# Designing a minibinder against HPr

A serine perched at the entrance to a helix is the most distinctive residue of this site on the phosphocarrier protein HPr from Halanaerobium. Hydrophobic side chains follow it, and a neighbouring helix begins with an arginine. The binder is a 71-residue minibinder. Every structure and binding outcome described here is computed, not measured.

Target sequence: MRVLEIKLENKSGLHARPASQFVSECQSFEAKIEVEKEGQTVNGKSIMSLMTLGASYGDSIKVKAEGKDEEIAVKKLKNLIKTFK

Starting binder sequence: MSALEAMVRFVASLPDDDDDDAELARLLGVDMKESGVTKEGFREELRSFARQSPEFNPDAVERLERIIDRV

Structure prediction before any mutation:
């Protein structure tokens, strides 16, 4: 299992288009992807579940990947999150 | 907050863009396939939500209905 801990520095956090891009990217990996904020964990491959997390500007989240491609997943997701405006 | 309410709020935050709607339809389709929820079932839940929560933006509800049609 690999864990990425990152602070959301973009205005929208994990809402709007960033959320759609994040979920789409998560779905490309074989690994199980979970996103955690303040003790709440949701499936990173589910747009409906992710929306319940309410991850906003300034929030810290943990992205947990477990599977054959777990290392690639956290690396790519870190890069994607850094591109959000 | 319920998943349905979160989705209505999410759609309300999206710019009006056909490419965004198409992608959301695809993402929702994945959720519906995994959970076994039908388009008709999801649409009925959305209409029930709209009746119970008239303070939410009706344009966002209507847009989500159109997105569901594309699933």
């Amino acid at each position: 299992m690999r864990v990425l801990e990152i602070k959301l520095e973009n205005k929208s956090g994990l809402h709007a288009r960033p959320a759609s891009q994040f979920v789409s990217e998560c779905q490309s990996f074989e690994a199980k992807i979970e996103v955690e904020k303040e003790g709440q964990t949701v499936n990173g491959k589910s747009i409906m579940s992710l929306m319940t997390l309410g991850a906003s500007y300034g929030d810290s989240i943990k992205v947990k990947a477990e599977g054959k491609d777990e290392e690639i997943a956290v690396k790519k997701l870190k890069n994607l999150i850094k591109t959000f405006k | 907050m319920s998943a349905l309410e979160a989705m209505v709020r999410f759609v309300a935050s999206l710019p009006d863009d056909d490419d965004d709607d198409a992608e959301l339809a695809r993402l929702l389709g994945v959720d519906m396939k995994e959970s076994g929820v039908t388009k008709e079932g999801f649409r009925e839940e959305l209409r029930s939500f709209a009746r119970q929560s008239p303070e939410f933006n009706p344009d966002a509800v209507e847009r989500l209905e159109r997105i569901i049609d594309r699933v």

The serine is target S46, the hydrophobic patch comprises target I47, M48 and M51, and the arginine is target R17. The binder faces them mainly with its first two helices and the loop between. Each variant is made from the best design so far, called the template, and is compared with it. Mutated positions always belong to the binder.

## The faces of helices 1 and 2

The first mutation is F to W at position 10, in helix 1, where the phenylalanine rests against target H15, A16 and M51. By the model, the variant is about as likely to bind as the starting design, so F10 stays. The tryptophan keeps target A16 and M51 but trades H15 for I47. The larger ring seems to redistribute the packing without improving it.

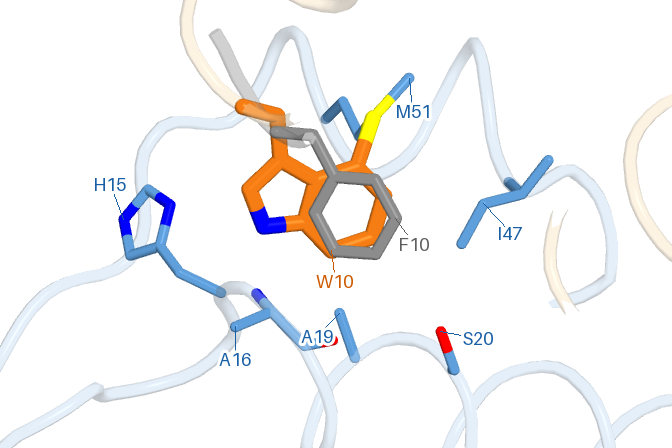
F to W at position 10, with the old side chain in gray, the new one in orange, and target residues including H15, A16, I47 and M51 in blue. Dashes in these pictures mark polar contacts in a single prediction; the text goes by what most predictions agree on, which may be fewer bonds.

In helix 2, E to L at position 23 replaces a glutamate that only grazes target S24. This variant is more likely to bind, by the model, and becomes the template. L23 lies against target S20. Elsewhere, binder P15 gains contact with target R17, while binder F10 loses target H15. Leucine probably covers the small serine without the cost of drawing a charge out of water.

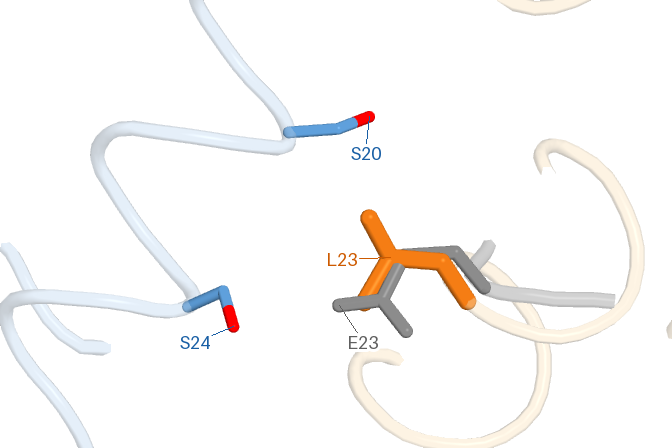
E to L at position 23, beside target S20 and S24.

One turn along, L to A at position 27 shortens a side chain that nestles among target S20, V23, S24 and I47. The model finds binding far less likely, and L27 is kept. The alanine still touches target I47, and a backbone hydrogen bond links it to target Q27. Binder L23 picks up target Q21, but binder F10, P15 and R26 lose target I47, R17 and S24, respectively. These scattered losses suggest that the leucine helps seat the whole binder.

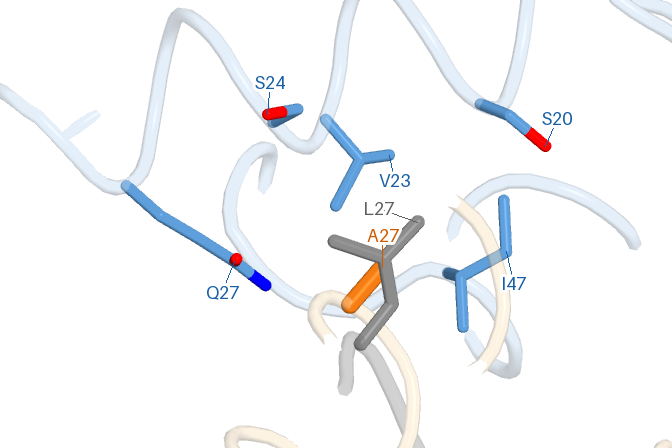
L to A at position 27, among target S20, V23, S24, Q27 and I47.

Next door, R to L at position 26 removes an arginine that hydrogen-bonds to target S24. The modelled likelihood of binding hardly moves, and the template is unchanged. The leucine finds no lasting partner on the target. The hydrogen bond therefore appears to be worth little, perhaps because water can satisfy the serine equally well.

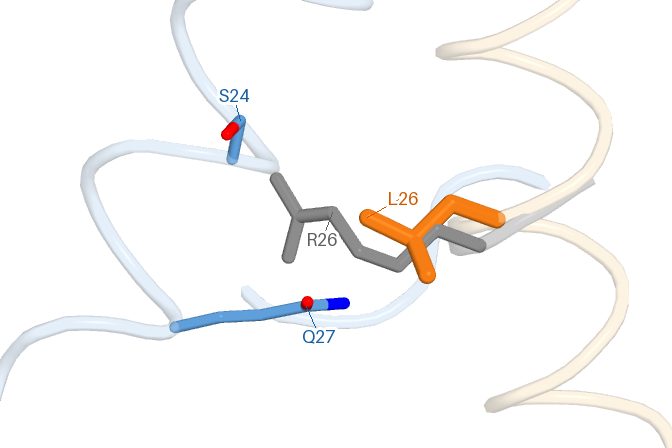
R to L at position 26, near target S24 and Q27.

## Around target S46 and I47

D to L at position 31 alters a helix 2 aspartate that lies against target S46 and M48, hydrogen-bonding to S46 and to the backbone of target I47 and M48. By the model, this variant is far less likely to bind, and it is set aside. It cannot be placed reliably on the target, so its contacts are unknown. Backbone NH groups at the start of a helix lack partners within that helix, and a carboxylate suits them well. Leucine cannot accept their hydrogen bonds, which probably explains the loss.

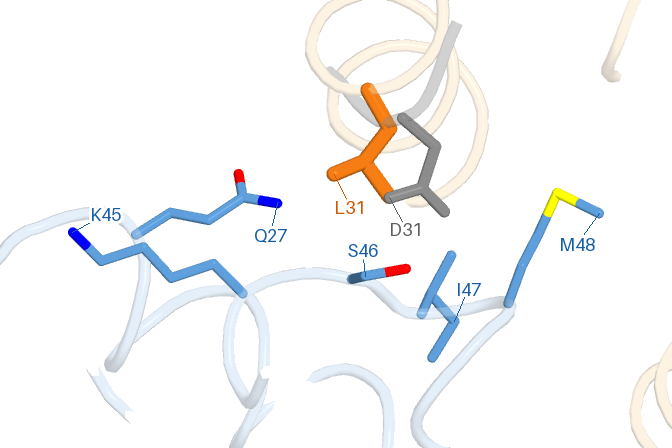
D to L at position 31, laid onto the template's pose near target S46, I47 and M48.

D to K at position 31 puts a positive charge in place of the same aspartate, with its bonds to target S46 and the adjoining backbone. Binding is again far less likely in the model, so D31 remains. No dependable arrangement of the complex emerges. Polarity alone is apparently insufficient: the lysine side chain, like that of leucine, offers no acceptor, and its charge is ill suited to the positive end of a helix.

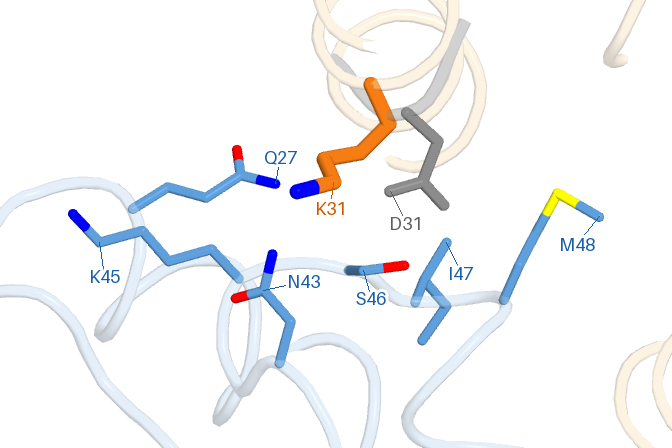
D to K at position 31, laid onto the template's pose near target K45, S46, I47 and M48.

L to F at position 24 enlarges a helix 2 residue that touches target I47. The model rates the variant more likely to bind, and it is the new template. F24 reaches both I47 and M51 of the target. Binder F10 regains target H15, while binder L28 loses target I47. The broad ring plausibly covers more of the hydrophobic patch than leucine can.

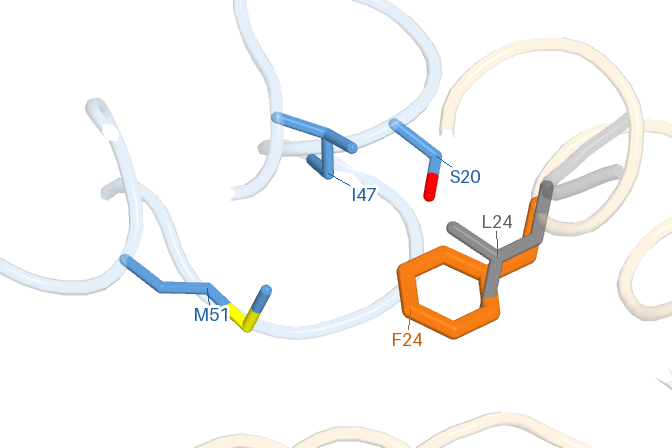
L to F at position 24, with target S20, I47 and M51.

L to M at position 27 offers a flexible, unbranched side chain where the leucine meets target S20, V23, S24 and I47. The result is far less likely to bind, by the model, and the template keeps L27. The prediction settles on no trustworthy pose. Since alanine and methionine both fare badly, this spot probably needs the size and branched shape of leucine as well as its hydrophobicity.

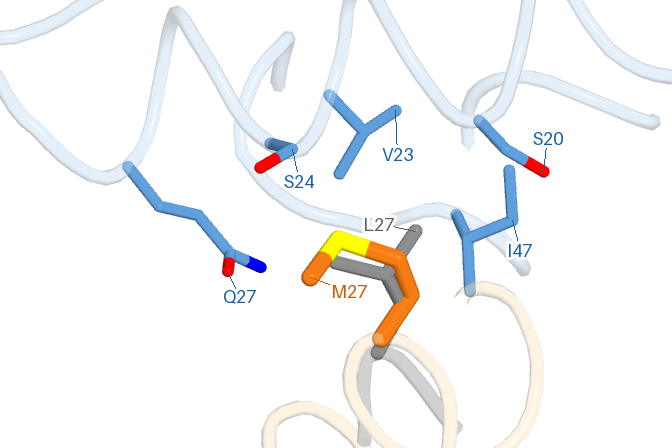
L to M at position 27, among target S20, V23, S24 and I47.

## Helix 1 and the loop facing target R17

One variant combines M to A at position 7 with D to S at position 17. M7, in helix 1, lies against target M48 and M51, and D17, in the loop, forms a salt bridge with target R17. By the model, the pair makes binding less likely, and neither mutation is kept. A7 only brushes target M51, and S17 scarcely reaches target R17. Lost hydrophobic packing, lost charge pairing or both could be responsible, and this variant cannot separate them.

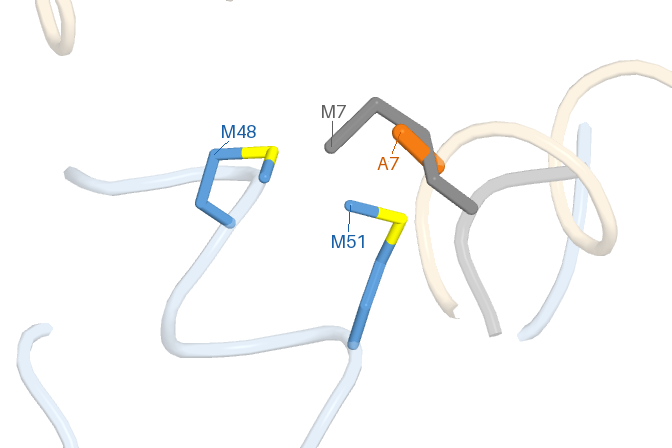
M to A at position 7, beside target M48 and M51.

P to I at position 15 replaces the loop proline that leans on target R17. The variant comes out far less likely to bind in the model, so P15 stays. The isoleucine holds no consistent contact with the target. Proline restricts the backbone, and it may shape the loop for the arginine as well as touching it.

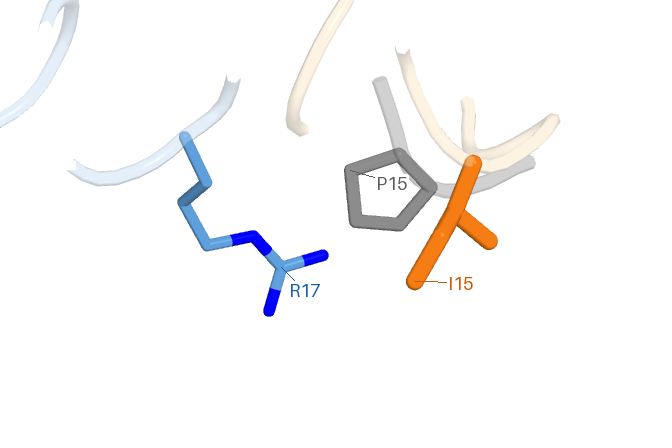
P to I at position 15, near target R17.

Toward the end of helix 1, S to A at position 13 changes a serine in glancing contact with target A16. Binding becomes more likely, by the model, and the mutation is carried forward. The alanine touches target A16 just as lightly, so the contacts do not explain the gain. Alanine's greater preference for a helix is one possibility.

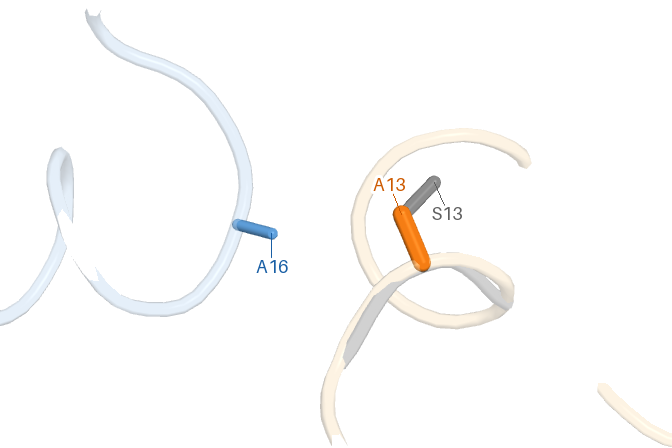
S to A at position 13, next to target A16.

Near the other end of that helix, A to I at position 3 enlarges a residue with no regular target contact. The model judges this variant more likely to bind, and it takes over as the template. I3 settles against target M48. The larger side chain presumably bridges a gap that alanine cannot, extending the hydrophobic interface.

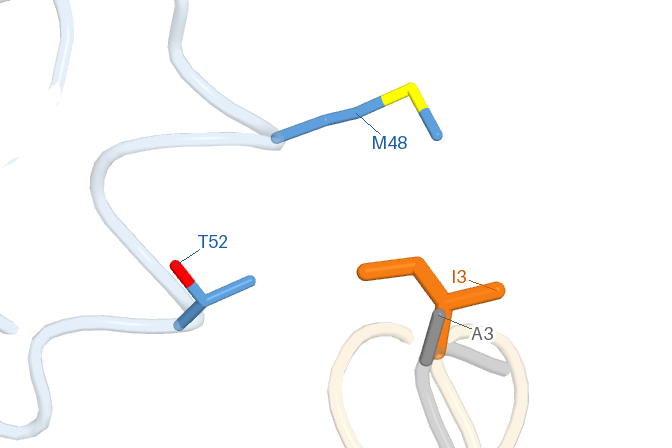
A to I at position 3, with target M48 and T52.

Back in the loop, P to D at position 15 puts a negative charge where the proline touches target R17. By the model, binding is far less likely, and the proline is retained. The aspartate forms no salt bridge or other persistent contact with the target. With a hydrophobic and an acidic replacement both doing poorly, the likely requirement is the proline ring and the loop shape it favors.

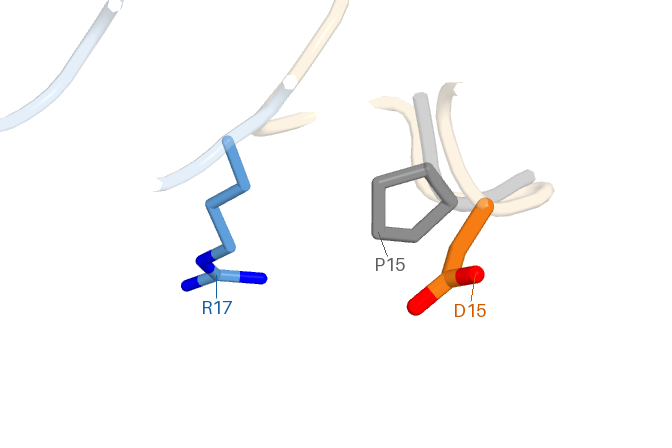
P to D at position 15, near target R17.

## Around the rim of the interface

S to N at position 53 changes a residue in a later loop that has no steady partner on the target. The variant is about equally likely to bind, by the model, and is not adopted. The asparagine also stays clear of the target, as seems reasonable for a polar exchange away from the interface.

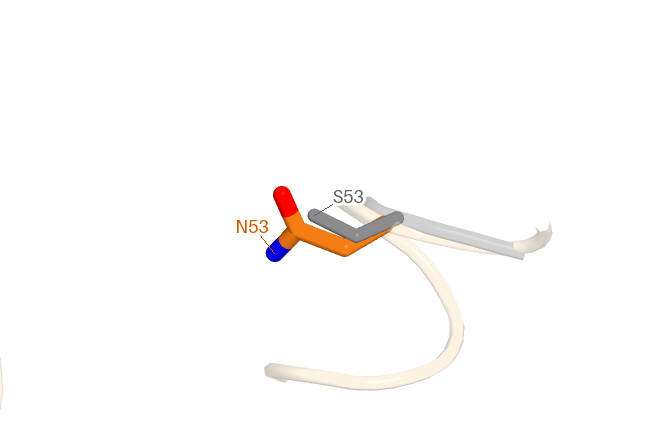
S to N at position 53, with no target residue close enough to draw.

In helix 2, V to N at position 30 replaces a valine that just skims target Q27. The model sees essentially the same likelihood of binding, so V30 remains. The asparagine does form a hydrogen bond to target Q27. That bond may merely repay the ones both amides give up with water.

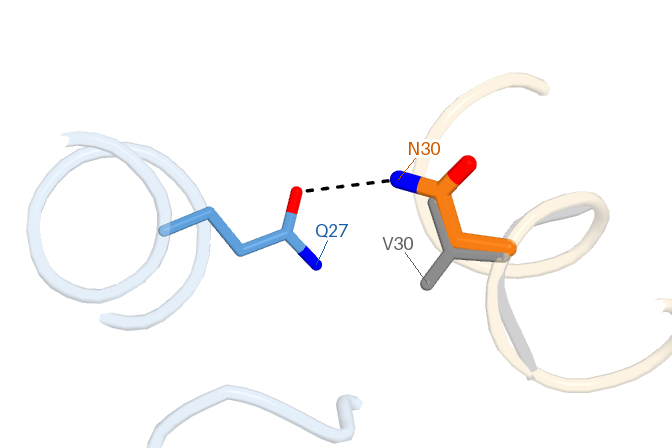
V to N at position 30, beside target Q27.

Another variant pairs R to D at position 9, in helix 1, with F to M at position 42, in helix 3. Neither old residue keeps a regular target contact in the template. Together the mutations make binding more likely, by the model, and both are carried forward. D9 lightly touches target H15, and M42 lightly touches target M48. Such faint contacts explain little. Altered surface charge or packing within the binder might contribute, but neither mutation can be credited alone.

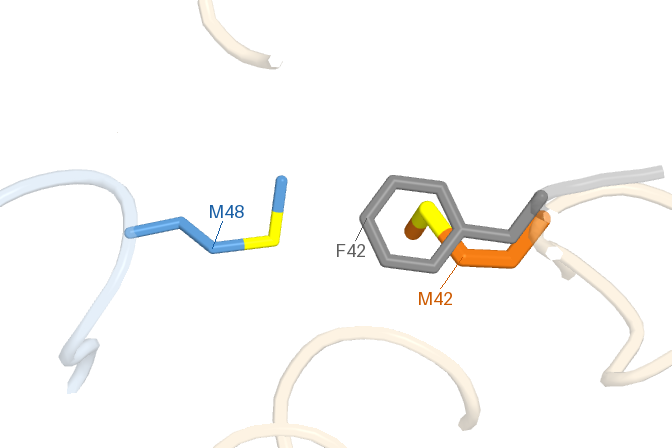
F to M at position 42, near target M48.

K to R at position 33 exchanges one positive side chain for another at a helix 2 site with no lasting target contact. The modelled chance of binding is much the same, and K33 stays. The arginine does not engage the target either, so the interface probably feels little of the swap.

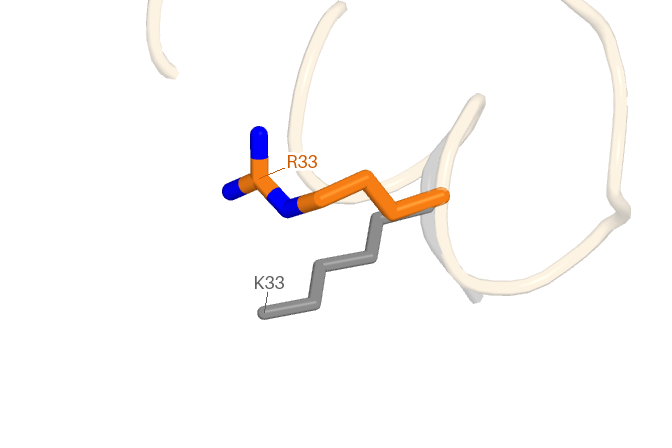
K to R at position 33, with no target residue near enough to show.

L to V at position 14 comes together with M to I at position 42. The loop residue L14 rests on target A16, while M42 grazes target M48. By the model, this variant is far less likely to bind, and the template stands. V14 still meets target A16, but I42 has no stable target contact. Binder P15 also loses its packing against target R17, and binder D17 loses its salt bridge to the same arginine. Valine, which branches close to the backbone, may reshape the loop, although an effect of I42 cannot be excluded.

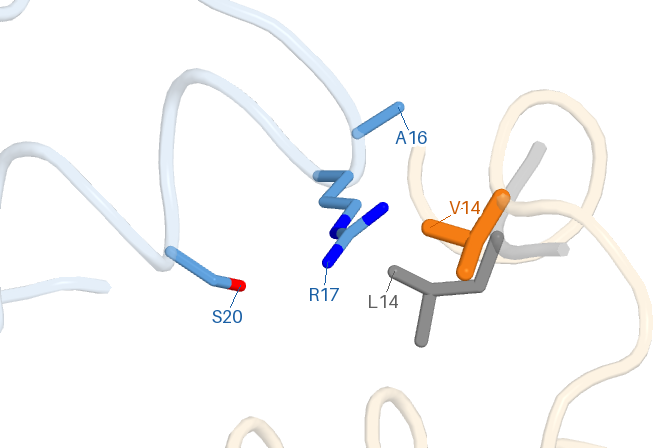
L to V at position 14, with target A16, R17 and S20.

## The interface as a whole

The best design carries A to I at position 3, R to D at position 9, S to A at position 13, E to L at position 23, L to F at position 24 and F to M at position 42. By the model, it is far more likely to bind than the starting design, and its interface is predicted with confidence.

Final binder sequence: MSILEAMVDFVAALPDDDDDDALFARLLGVDMKESGVTKEGMREELRSFARQSPEFNPDAVERLERIIDRV

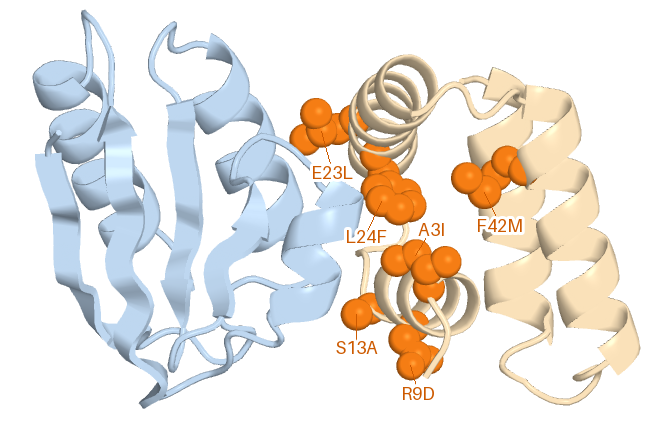
The whole final complex, with the target in pale blue, the binder in pale orange and the side chains that differ from the start as orange spheres.

The predictions favor an aspartate at binder position 31 to accept hydrogen bonds from target S46 and the backbone just beyond it, and a leucine at position 27 to fit among target S20, V23, S24 and I47. At target R17, they favor a proline at binder position 15, in a design where binder D17 and D20 supply salt bridges and L14 rests on neighbouring target A16.

Around these anchors, they favor generous hydrophobic cover. Binder I3, M7, F10, F24 and L28 spread over the patch formed by target I47, M48 and M51, and binder L23 covers target S20. Alanine at position 13 and the pairing of D9 with M42 are also preferred, for less clear reasons. Hydrogen bonds from binder positions 26 and 30 make little predicted difference.

The changes to avoid, by the model, are a hydrophobic or positive side chain at position 31, a smaller or unbranched one at position 27, and loss of the proline at position 15. Trimming M7 and D17 together is also disfavored, as is combining valine at position 14 with isoleucine at position 42.